The target is a bacterial winged helix-turn-helix transcriptional regulator: MESVFEIIAEPNRRAILSLLVSSQQSVGEIERHLGMPQPTVSKHLRVLREAGFVESTVDAQRRLYRLKPEPLQEIDAWLAPFRRFWSVHLDALERHLDRMEQAAPAAVKKKTGRSTRRGR

Starting antibody Fv, numbered sequentially along each chain: VH: QVQLQQSGPRLVRPSQTLSLTCAISGDSVSNRNVLWSWIRQSPSRGLEWLGRTNAYDSGLDDYAVSVKSRITVNPDTSRNQFTLQLNSVTPEDTALYYCARLDYDPDGITGIFGYWGQGTLVTVSS VL: QSALTQPASVSGSPGQSITISCTGTSSIIEKSNEISWYQQHPDKAPKVLLYEVSERPSGVSSRFSGSKSGNTASLTISGLQAEDQADYHCSSETPSDGIVFGGGTKLTVL

Predicted complex (target, then binder):
Amino acid sequence: MESVFEIIAEPNRRAILSLLVSSQQSVGEIERHLGMPQPTVSKHLRVLREAGFVESTVDAQRRLYRLKPEPLQEIDAWLAPFRRFWSVHLDALERHLDRMEQAAPAAVKKKTGRSTRRGR
Amino acid sequence: QVQLQQSGPRLVRPSQTLSLTCAISGDSVSNRNVLWSWIRQSPSRGLEWLGRTNAYDSGLDDYAVSVKSRITVNPDTSRNQFTLQLNSVTPEDTALYYCARLDYDPDGITGIFGYWGQGTLVTVSS
Amino acid sequence: QSALTQPASVSGSPGQSITISCTGTSSIIEKSNEISWYQQHPDKAPKVLLYEVSERPSGVSSRFSGSKSGNTASLTISGLQAEDQADYHCSSETPSDGIVFGGGTKLTVL
Repeated sequence: MESVFEIIAEPNRRAILSLLVSSQQSVGEIERHLGMPQPTVSKHLRVLREAGFVESTVDAQRRLYRLKPEPLQEIDAWLAPFRRFWSVHLDALERHLDRMEQAAPAAVKKKTGRSTRRGR
Repeated sequence: QVQLQQSGPRLVRPSQTLSLTCAISGDSVSNRNVLWSWIRQSPSRGLEWLGRTNAYDSGLDDYAVSVKSRITVNPDTSRNQFTLQLNSVTPEDTALYYCARLDYDPDGITGIFGYWGQGTLVTVSS
Repeated sequence: QSALTQPASVSGSPGQSITISCTGTSSIIEKSNEISWYQQHPDKAPKVLLYEVSERPSGVSSRFSGSKSGNTASLTISGLQAEDQADYHCSSETPSDGIVFGGGTKLTVL
């Protein structure tokens, strides 16, 4: 079984998937939008369909392809711990930068009053 | 009209290389939207796709698992033709060999063999 | 042995309908839409009858129709005529197998 990451490692497959986010497309439409010859589009759509990333329906004698969410959800779930890891490091960096602002010399710092910035 | 004209030997000895040529008229071997293919037919195996090539994008080249270690399909843009080379042949490679153009329909992803050469019966025997 | 199984022969009388089956795995048939049918008369190259399971190219009679259910694709020929006597081949394409043909079915028109 090919992993979802092996499937999206190919740039052409990522381009097709990105195009399909906004609307379903036929092979000809994918070719025109991406400048990708029909045999190349067909090759990658077969891989994507077999891996469960896309499905097709027939509308007025055209086969239209659309995203299936499940493999993308698998990638998203795999990323979750890394997002938490990165958030911790961003929070630590933010606290460090805040300490640098507070520790910055108050030289030439005009009195700004006790203004809390109104703003949204 | 697209026409495919085959040429090559009809008798090849075991262990030698089978070489066939398919000359194209009415189209270019460099056509980005088709694949140039070889197919063979025998009583024991029926139709058997062997391989295909695209002169614009070699990433589209592909070969049947059964012959992958012995086969080469090459476009020749200067002569507007493509060739089959099948190395180390045995009597089991005796077959009627066809070249064909694999066409693609903008309304689907199916490739179809729309144009075929006349066929070349190749016998592999000593 | 082909990964697509067809009956070796079928027969029918003029005016009848017949169906030729093509059975494979889920990856080759059930999940594939790249299923085609070719007609081959003696001493001639095959000619495409159907592609994408059921689509007919221009010039192919509406007597030929295709369908798929589970792991079986079917070619149906209605209103049999003498010129329908030929060999019939199914094919499919997948990323792992490339293009695969069935073993072929000889149709005899009685």

All structures and outcomes here are computed predictions, and none has been measured in an experiment.

## Heavy Pro106

Q: What happens on changing heavy proline 106 to leucine?

A: Predicted affinity stays about the same, and the starting design remains the parent sequence, the one on which the next design is built. Both residues form a backbone hydrogen bond with target Gly28. Leucine also rests against target Gln38, without evident benefit.

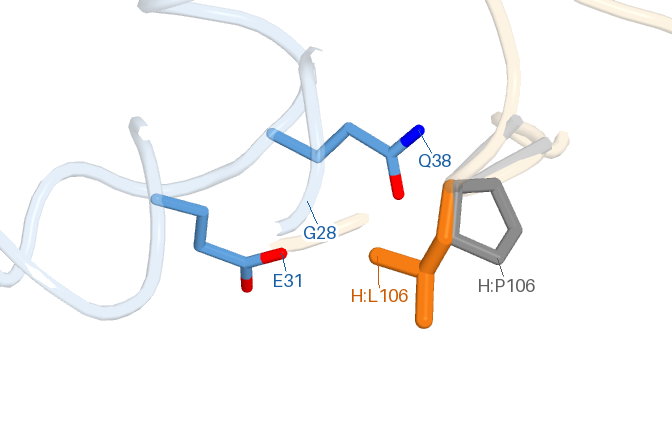
Heavy proline 106 (gray) to leucine (orange), with target Gly28, Glu31 and Gln38 in blue. Here and below, any dashes link polar atoms that lie close in one sampled model; the description keeps to bonds found in a majority of the models.

## Heavy Leu60 and Gly108

Q: How does a design fare with heavy leucine 60 to phenylalanine and heavy glycine 108 to serine?

A: It comes out ahead in the prediction and becomes the parent sequence. In CDR-H2, Phe60 keeps leucine's contacts with target Pro39 and Lys43 but not Thr40, and heavy Gly59 loses its backbone hydrogen bond to Lys43. In CDR-H3, Ser108 grazes target Val27 and Ser42, as glycine does, and now Gln38 too. An aromatic ring may suit the proline surface, or serine may steady the loop, but neither replacement can be credited alone.

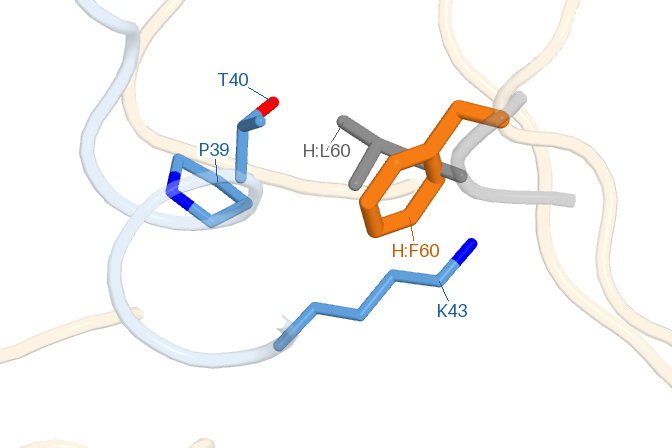
Heavy leucine 60 to phenylalanine, beside target Pro39, Thr40 and Lys43.

## Light Pro95

Q: What does light proline 95 to valine do in CDR-L3?

A: Predicted affinity rises, and valine is carried forward. It covers target Arg46, Val47 and Glu50 as proline does, and adds a backbone hydrogen bond to Glu50. Proline lacks an amide hydrogen, so the gain plausibly comes from supplying that donor while keeping a compact, nonpolar side chain.

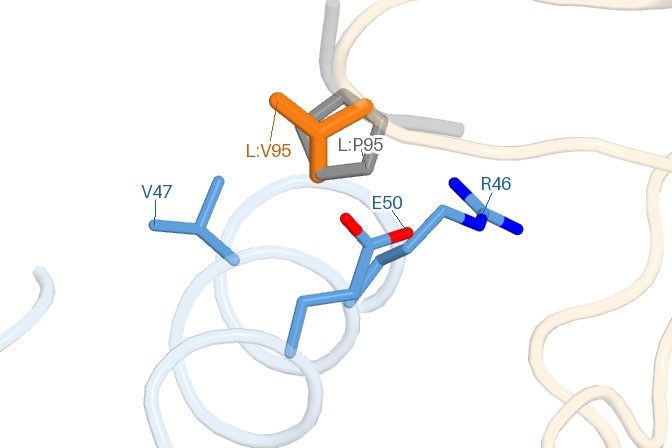
Light proline 95 to valine, with target Arg46, Val47 and Glu50.

## Heavy Phe60

Q: What follows from heavy phenylalanine 60 to tryptophan?

A: The design is about level in the prediction, so phenylalanine stays. Tryptophan still lies against target Pro39 and Lys43 and adds a hydrogen bond to Thr40, which may only repay the cost of taking polar groups out of water.

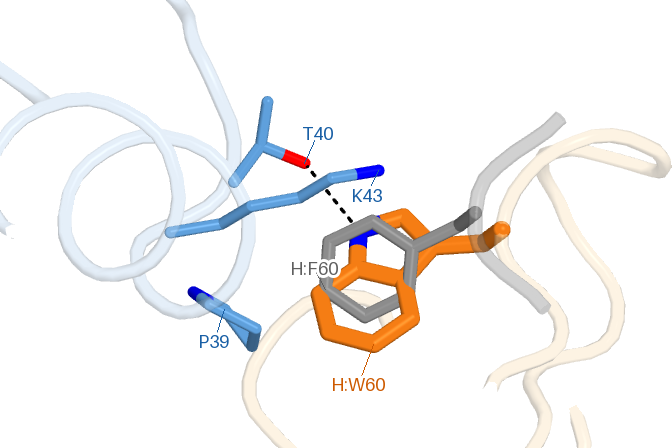
Heavy phenylalanine 60 to tryptophan, near target Pro39, Thr40 and Lys43.

## Light Glu93 and Val95

Q: What is the effect of light glutamate 93 to tyrosine together with light valine 95 to tryptophan?

A: Predicted affinity falls sharply, and neither is kept. Tyr93 still touches target Arg46 but, being uncharged, cannot form glutamate's salt bridge. Trp95 meets the same target residues as valine but loses the backbone hydrogen bond to Glu50. Heavy Asp105 and Ser108 also lose backbone hydrogen bonds to target Gln38. These losses probably outweigh the contacts gained elsewhere, though each replacement's share is unknown.

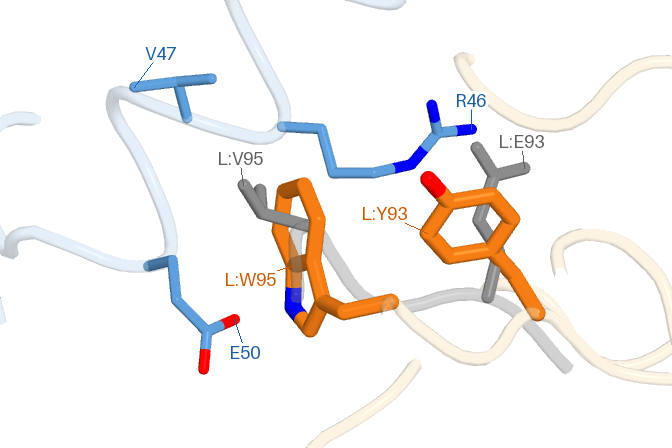
Light glutamate 93 to tyrosine and valine 95 to tryptophan, with target Arg46, Val47 and Glu50.

## Heavy Phe60 and light Val95

Q: What about pairing heavy phenylalanine 60 to tryptophan with light valine 95 to tryptophan?

A: The calculation strongly disfavors the pair, and the parent sequence stands. Heavy Trp60 again hydrogen-bonds to target Thr40. Light Trp95 keeps the bond to target Glu50, but its packing shifts from Arg46, Val47 and Glu50 to Lys43 and Val47. Heavy Ser108 loses its bond to target Gln38. Since Trp60 alone is neutral and both designs with Trp95 fall far behind, bulk at light 95 is the likelier cause.

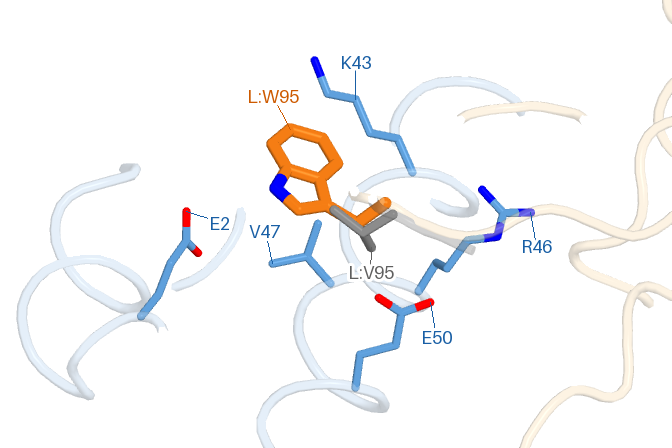
Light valine 95 to tryptophan, with target Lys43, Arg46, Val47 and Glu50.

## Light Glu34

Q: How does light glutamate 34 to aspartate compare in CDR-L1?

A: Predicted affinity holds steady, and glutamate remains. Either acid forms salt bridges with target Arg46 and Arg49, suggesting that some variation in length is tolerated when the charge is preserved.

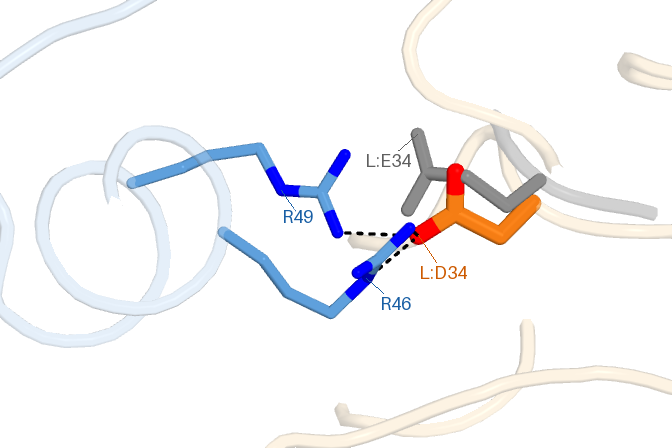
Light glutamate 34 to aspartate, beside target Arg46 and Arg49.

## Heavy Pro106 again

Q: What comes of heavy proline 106 to aspartate?

A: The calculation has no clear preference, so proline stays. Aspartate keeps the backbone bond to target Gly28, adding a salt bridge to target Arg32 and a hydrogen bond to Gln38. However, it sits near the like-charged target Glu31, and heavy Ser108 loses its bond to Gln38. The gains and costs may cancel.

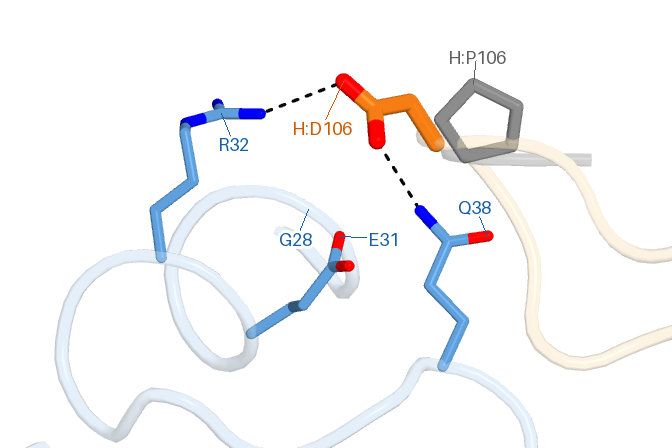
Heavy proline 106 to aspartate, with target Gly28, Glu31, Arg32 and Gln38.

## Heavy Asp105

Q: What does heavy aspartate 105 to isoleucine do in CDR-H3?

A: It is favored by the calculation and joins the parent sequence. Both residues hydrogen-bond to target Gln38 through their backbone, so the direct contact does not explain the gain. Elsewhere, heavy Asp107 gains hydrogen bonds to target Ser26 and the Val27 backbone, heavy Gly59 regains its bond to target Lys43, and heavy Arg52 no longer lies near the like-charged target Arg46. In exchange, heavy Pro106 loses its bond to target Gly28, and heavy Tyr56 leaves target Pro39. The benefit may come from how the loops settle.

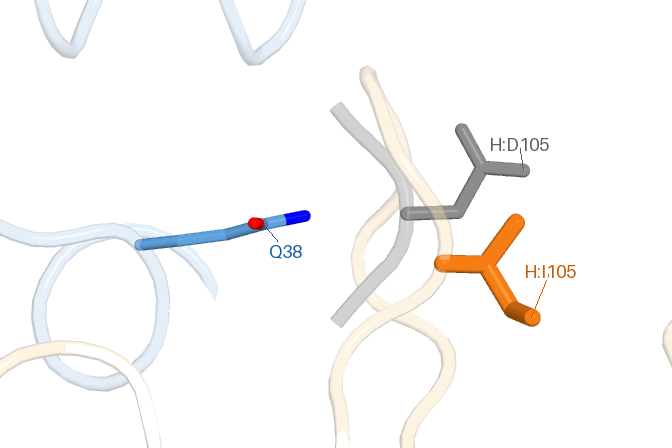
Heavy aspartate 105 to isoleucine, next to target Gln38.

## Heavy Phe60 and light Pro57

Q: How does heavy phenylalanine 60 to leucine fare alongside light proline 57 to leucine?

A: The prediction is essentially a tie, and neither is adopted. Heavy Leu60 touches target Pro39 and Lys43 but misses Thr40, which phenylalanine reaches in the current parent sequence. Light 57, in CDR-L2, makes no lasting target contact with either residue. A ring at heavy 60 thus seems dispensable here, unless the two effects offset each other.

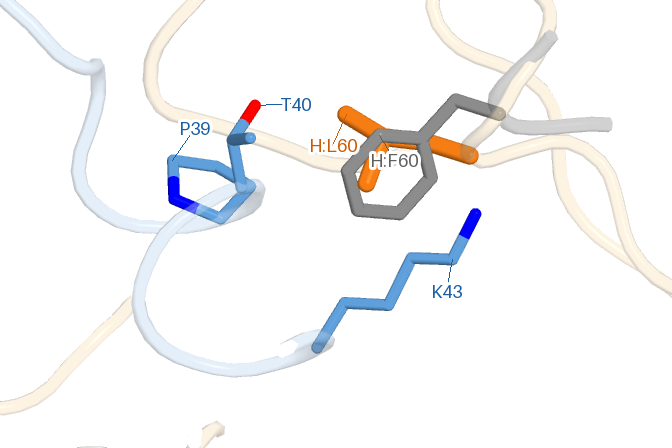
Heavy phenylalanine 60 to leucine, with target Pro39, Thr40 and Lys43.

## Heavy Ile109

Q: What happens with heavy isoleucine 109 to tryptophan in CDR-H3?

A: The design comes out far behind in the prediction, so isoleucine stays. Isoleucine nestles against target Ser42 and Leu45, with backbone hydrogen bonds to Ser42 and Arg46. Tryptophan spreads further, onto target Val27, Arg46, Arg49 and Tyr65, and hydrogen-bonds to Tyr65. Yet the bond to Arg46 disappears, as does the one from heavy Asp107 to target Val27. The large ring probably pushes the loop out of position, a cost that wider contact does not repay.

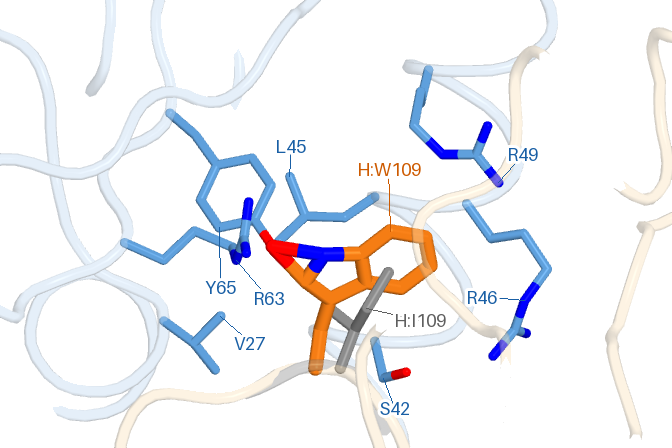
Heavy isoleucine 109 to tryptophan, among target Val27, Ser42, Leu45, Arg46, Arg49 and Tyr65.

## Heavy Gly59 and Asp107

Q: What results from heavy glycine 59 to glutamate plus heavy aspartate 107 to glutamate?

A: Predicted affinity falls, and both are dropped. Glu59 keeps the backbone bond to target Lys43. Glu107 retains hydrogen bonds to target Ser26 and Gly28 and gains a salt bridge with target Arg32, but loses the bond to the Val27 backbone. The longer acid may fit less well, or position 59 may need glycine's flexibility; this design cannot separate the two.

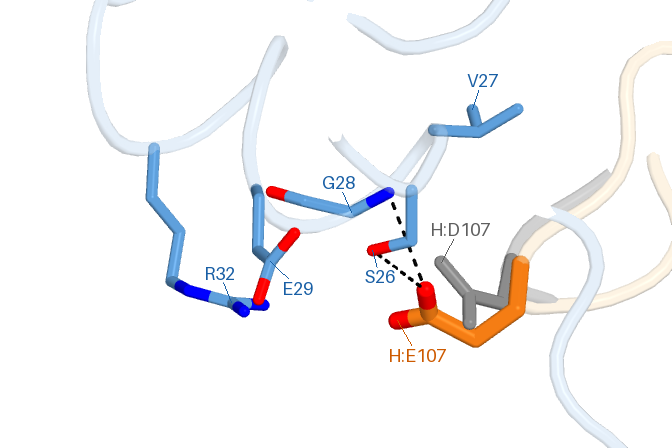
Heavy aspartate 107 to glutamate, with target Ser26, Val27, Gly28, Glu29 and Arg32.

## Heavy Ser108

Q: How does heavy serine 108 to threonine compare?

A: Predicted affinity hardly moves, and serine is retained. The backbone bond to target Gln38 persists. Heavy Ile109 gains contact with target Arg46 but loses its bond to Ser42, and heavy Asp107 loses its bond to target Val27. The extra methyl group appears to be tolerated.

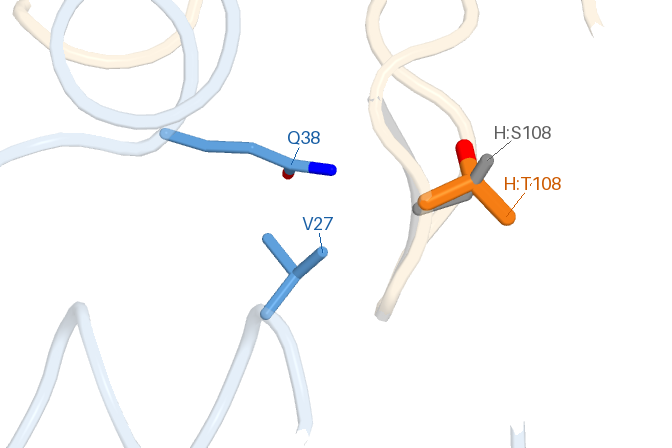
Heavy serine 108 to threonine, near target Val27 and Gln38.

## Heavy Ser108 and light Glu93

Q: What is the effect of heavy serine 108 to asparagine with light glutamate 93 to aspartate?

A: The pair is disfavored by the calculation, leaving the parent sequence unchanged. Heavy Asn108 keeps the backbone bond to target Gln38, and light Asp93 keeps the packing and salt bridge with target Arg46. However, light Val95 loses its bond to target Glu50, and light Asn33 leaves target Arg63, which gains a salt bridge with light Glu52. The shorter acid may pull CDR-L3 out of place, though asparagine could also be responsible.

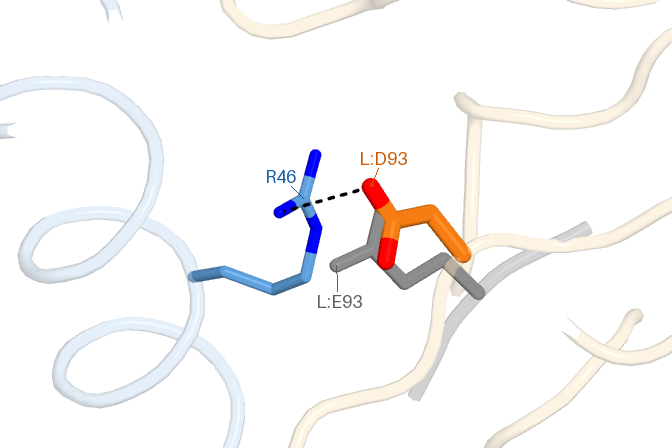
Light glutamate 93 to aspartate, beside target Arg46.

## The overall best design

The best design comes out far ahead of the start in the prediction. It carries heavy leucine 60 to phenylalanine, heavy aspartate 105 to isoleucine, heavy glycine 108 to serine and light proline 95 to valine.

Its sequence: VH: QVQLQQSGPRLVRPSQTLSLTCAISGDSVSNRNVLWSWIRQSPSRGLEWLGRTNAYDSGFDDYAVSVKSRITVNPDTSRNQFTLQLNSVTPEDTALYYCARLDYIPDSITGIFGYWGQGTLVTVSS VL: QSALTQPASVSGSPGQSITISCTGTSSIIEKSNEISWYQQHPDKAPKVLLYEVSERPSGVSSRFSGSKSGNTASLTISGLQAEDQADYHCSSETVSDGIVFGGGTKLTVL

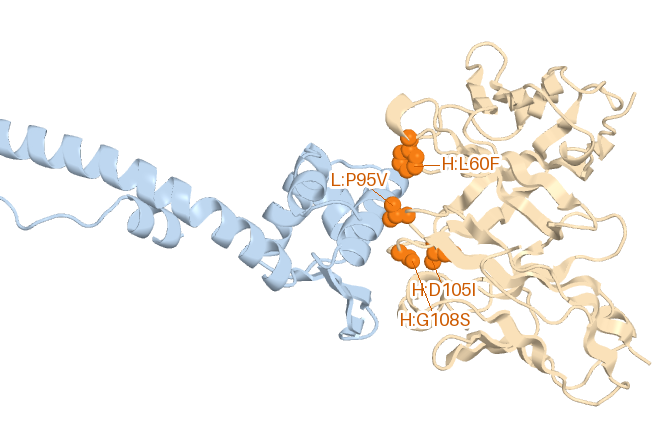
The whole final complex, with the target pale blue, the binder pale orange and side chains that differ from the start as orange spheres.

On the light chain, the predictions favor acids facing the target's arginines: glutamate or aspartate at 34 for Arg46 and Arg49, and glutamate at 93 for Arg46. Light 95 does best with compact valine, whose backbone can bond to target Glu50.

On the heavy chain, they favor a hydrophobic residue at 60 against target Pro39 and Lys43, with latitude in size. Heavy Arg32, Leu35 and Tyr104, never varied, cover the surface around target Pro37 and Pro39. CDR-H3 supplies a hydrogen-bond network, best served by isoleucine at 105 and serine or threonine at 108 for target Gln38, aspartate at 107 for target Ser26 to Gly28, and isoleucine at 109 for target Ser42 and Arg46.

The predictions argue against tryptophan at light 95 or heavy 109, and give no reward for added contacts that come at the expense of this network.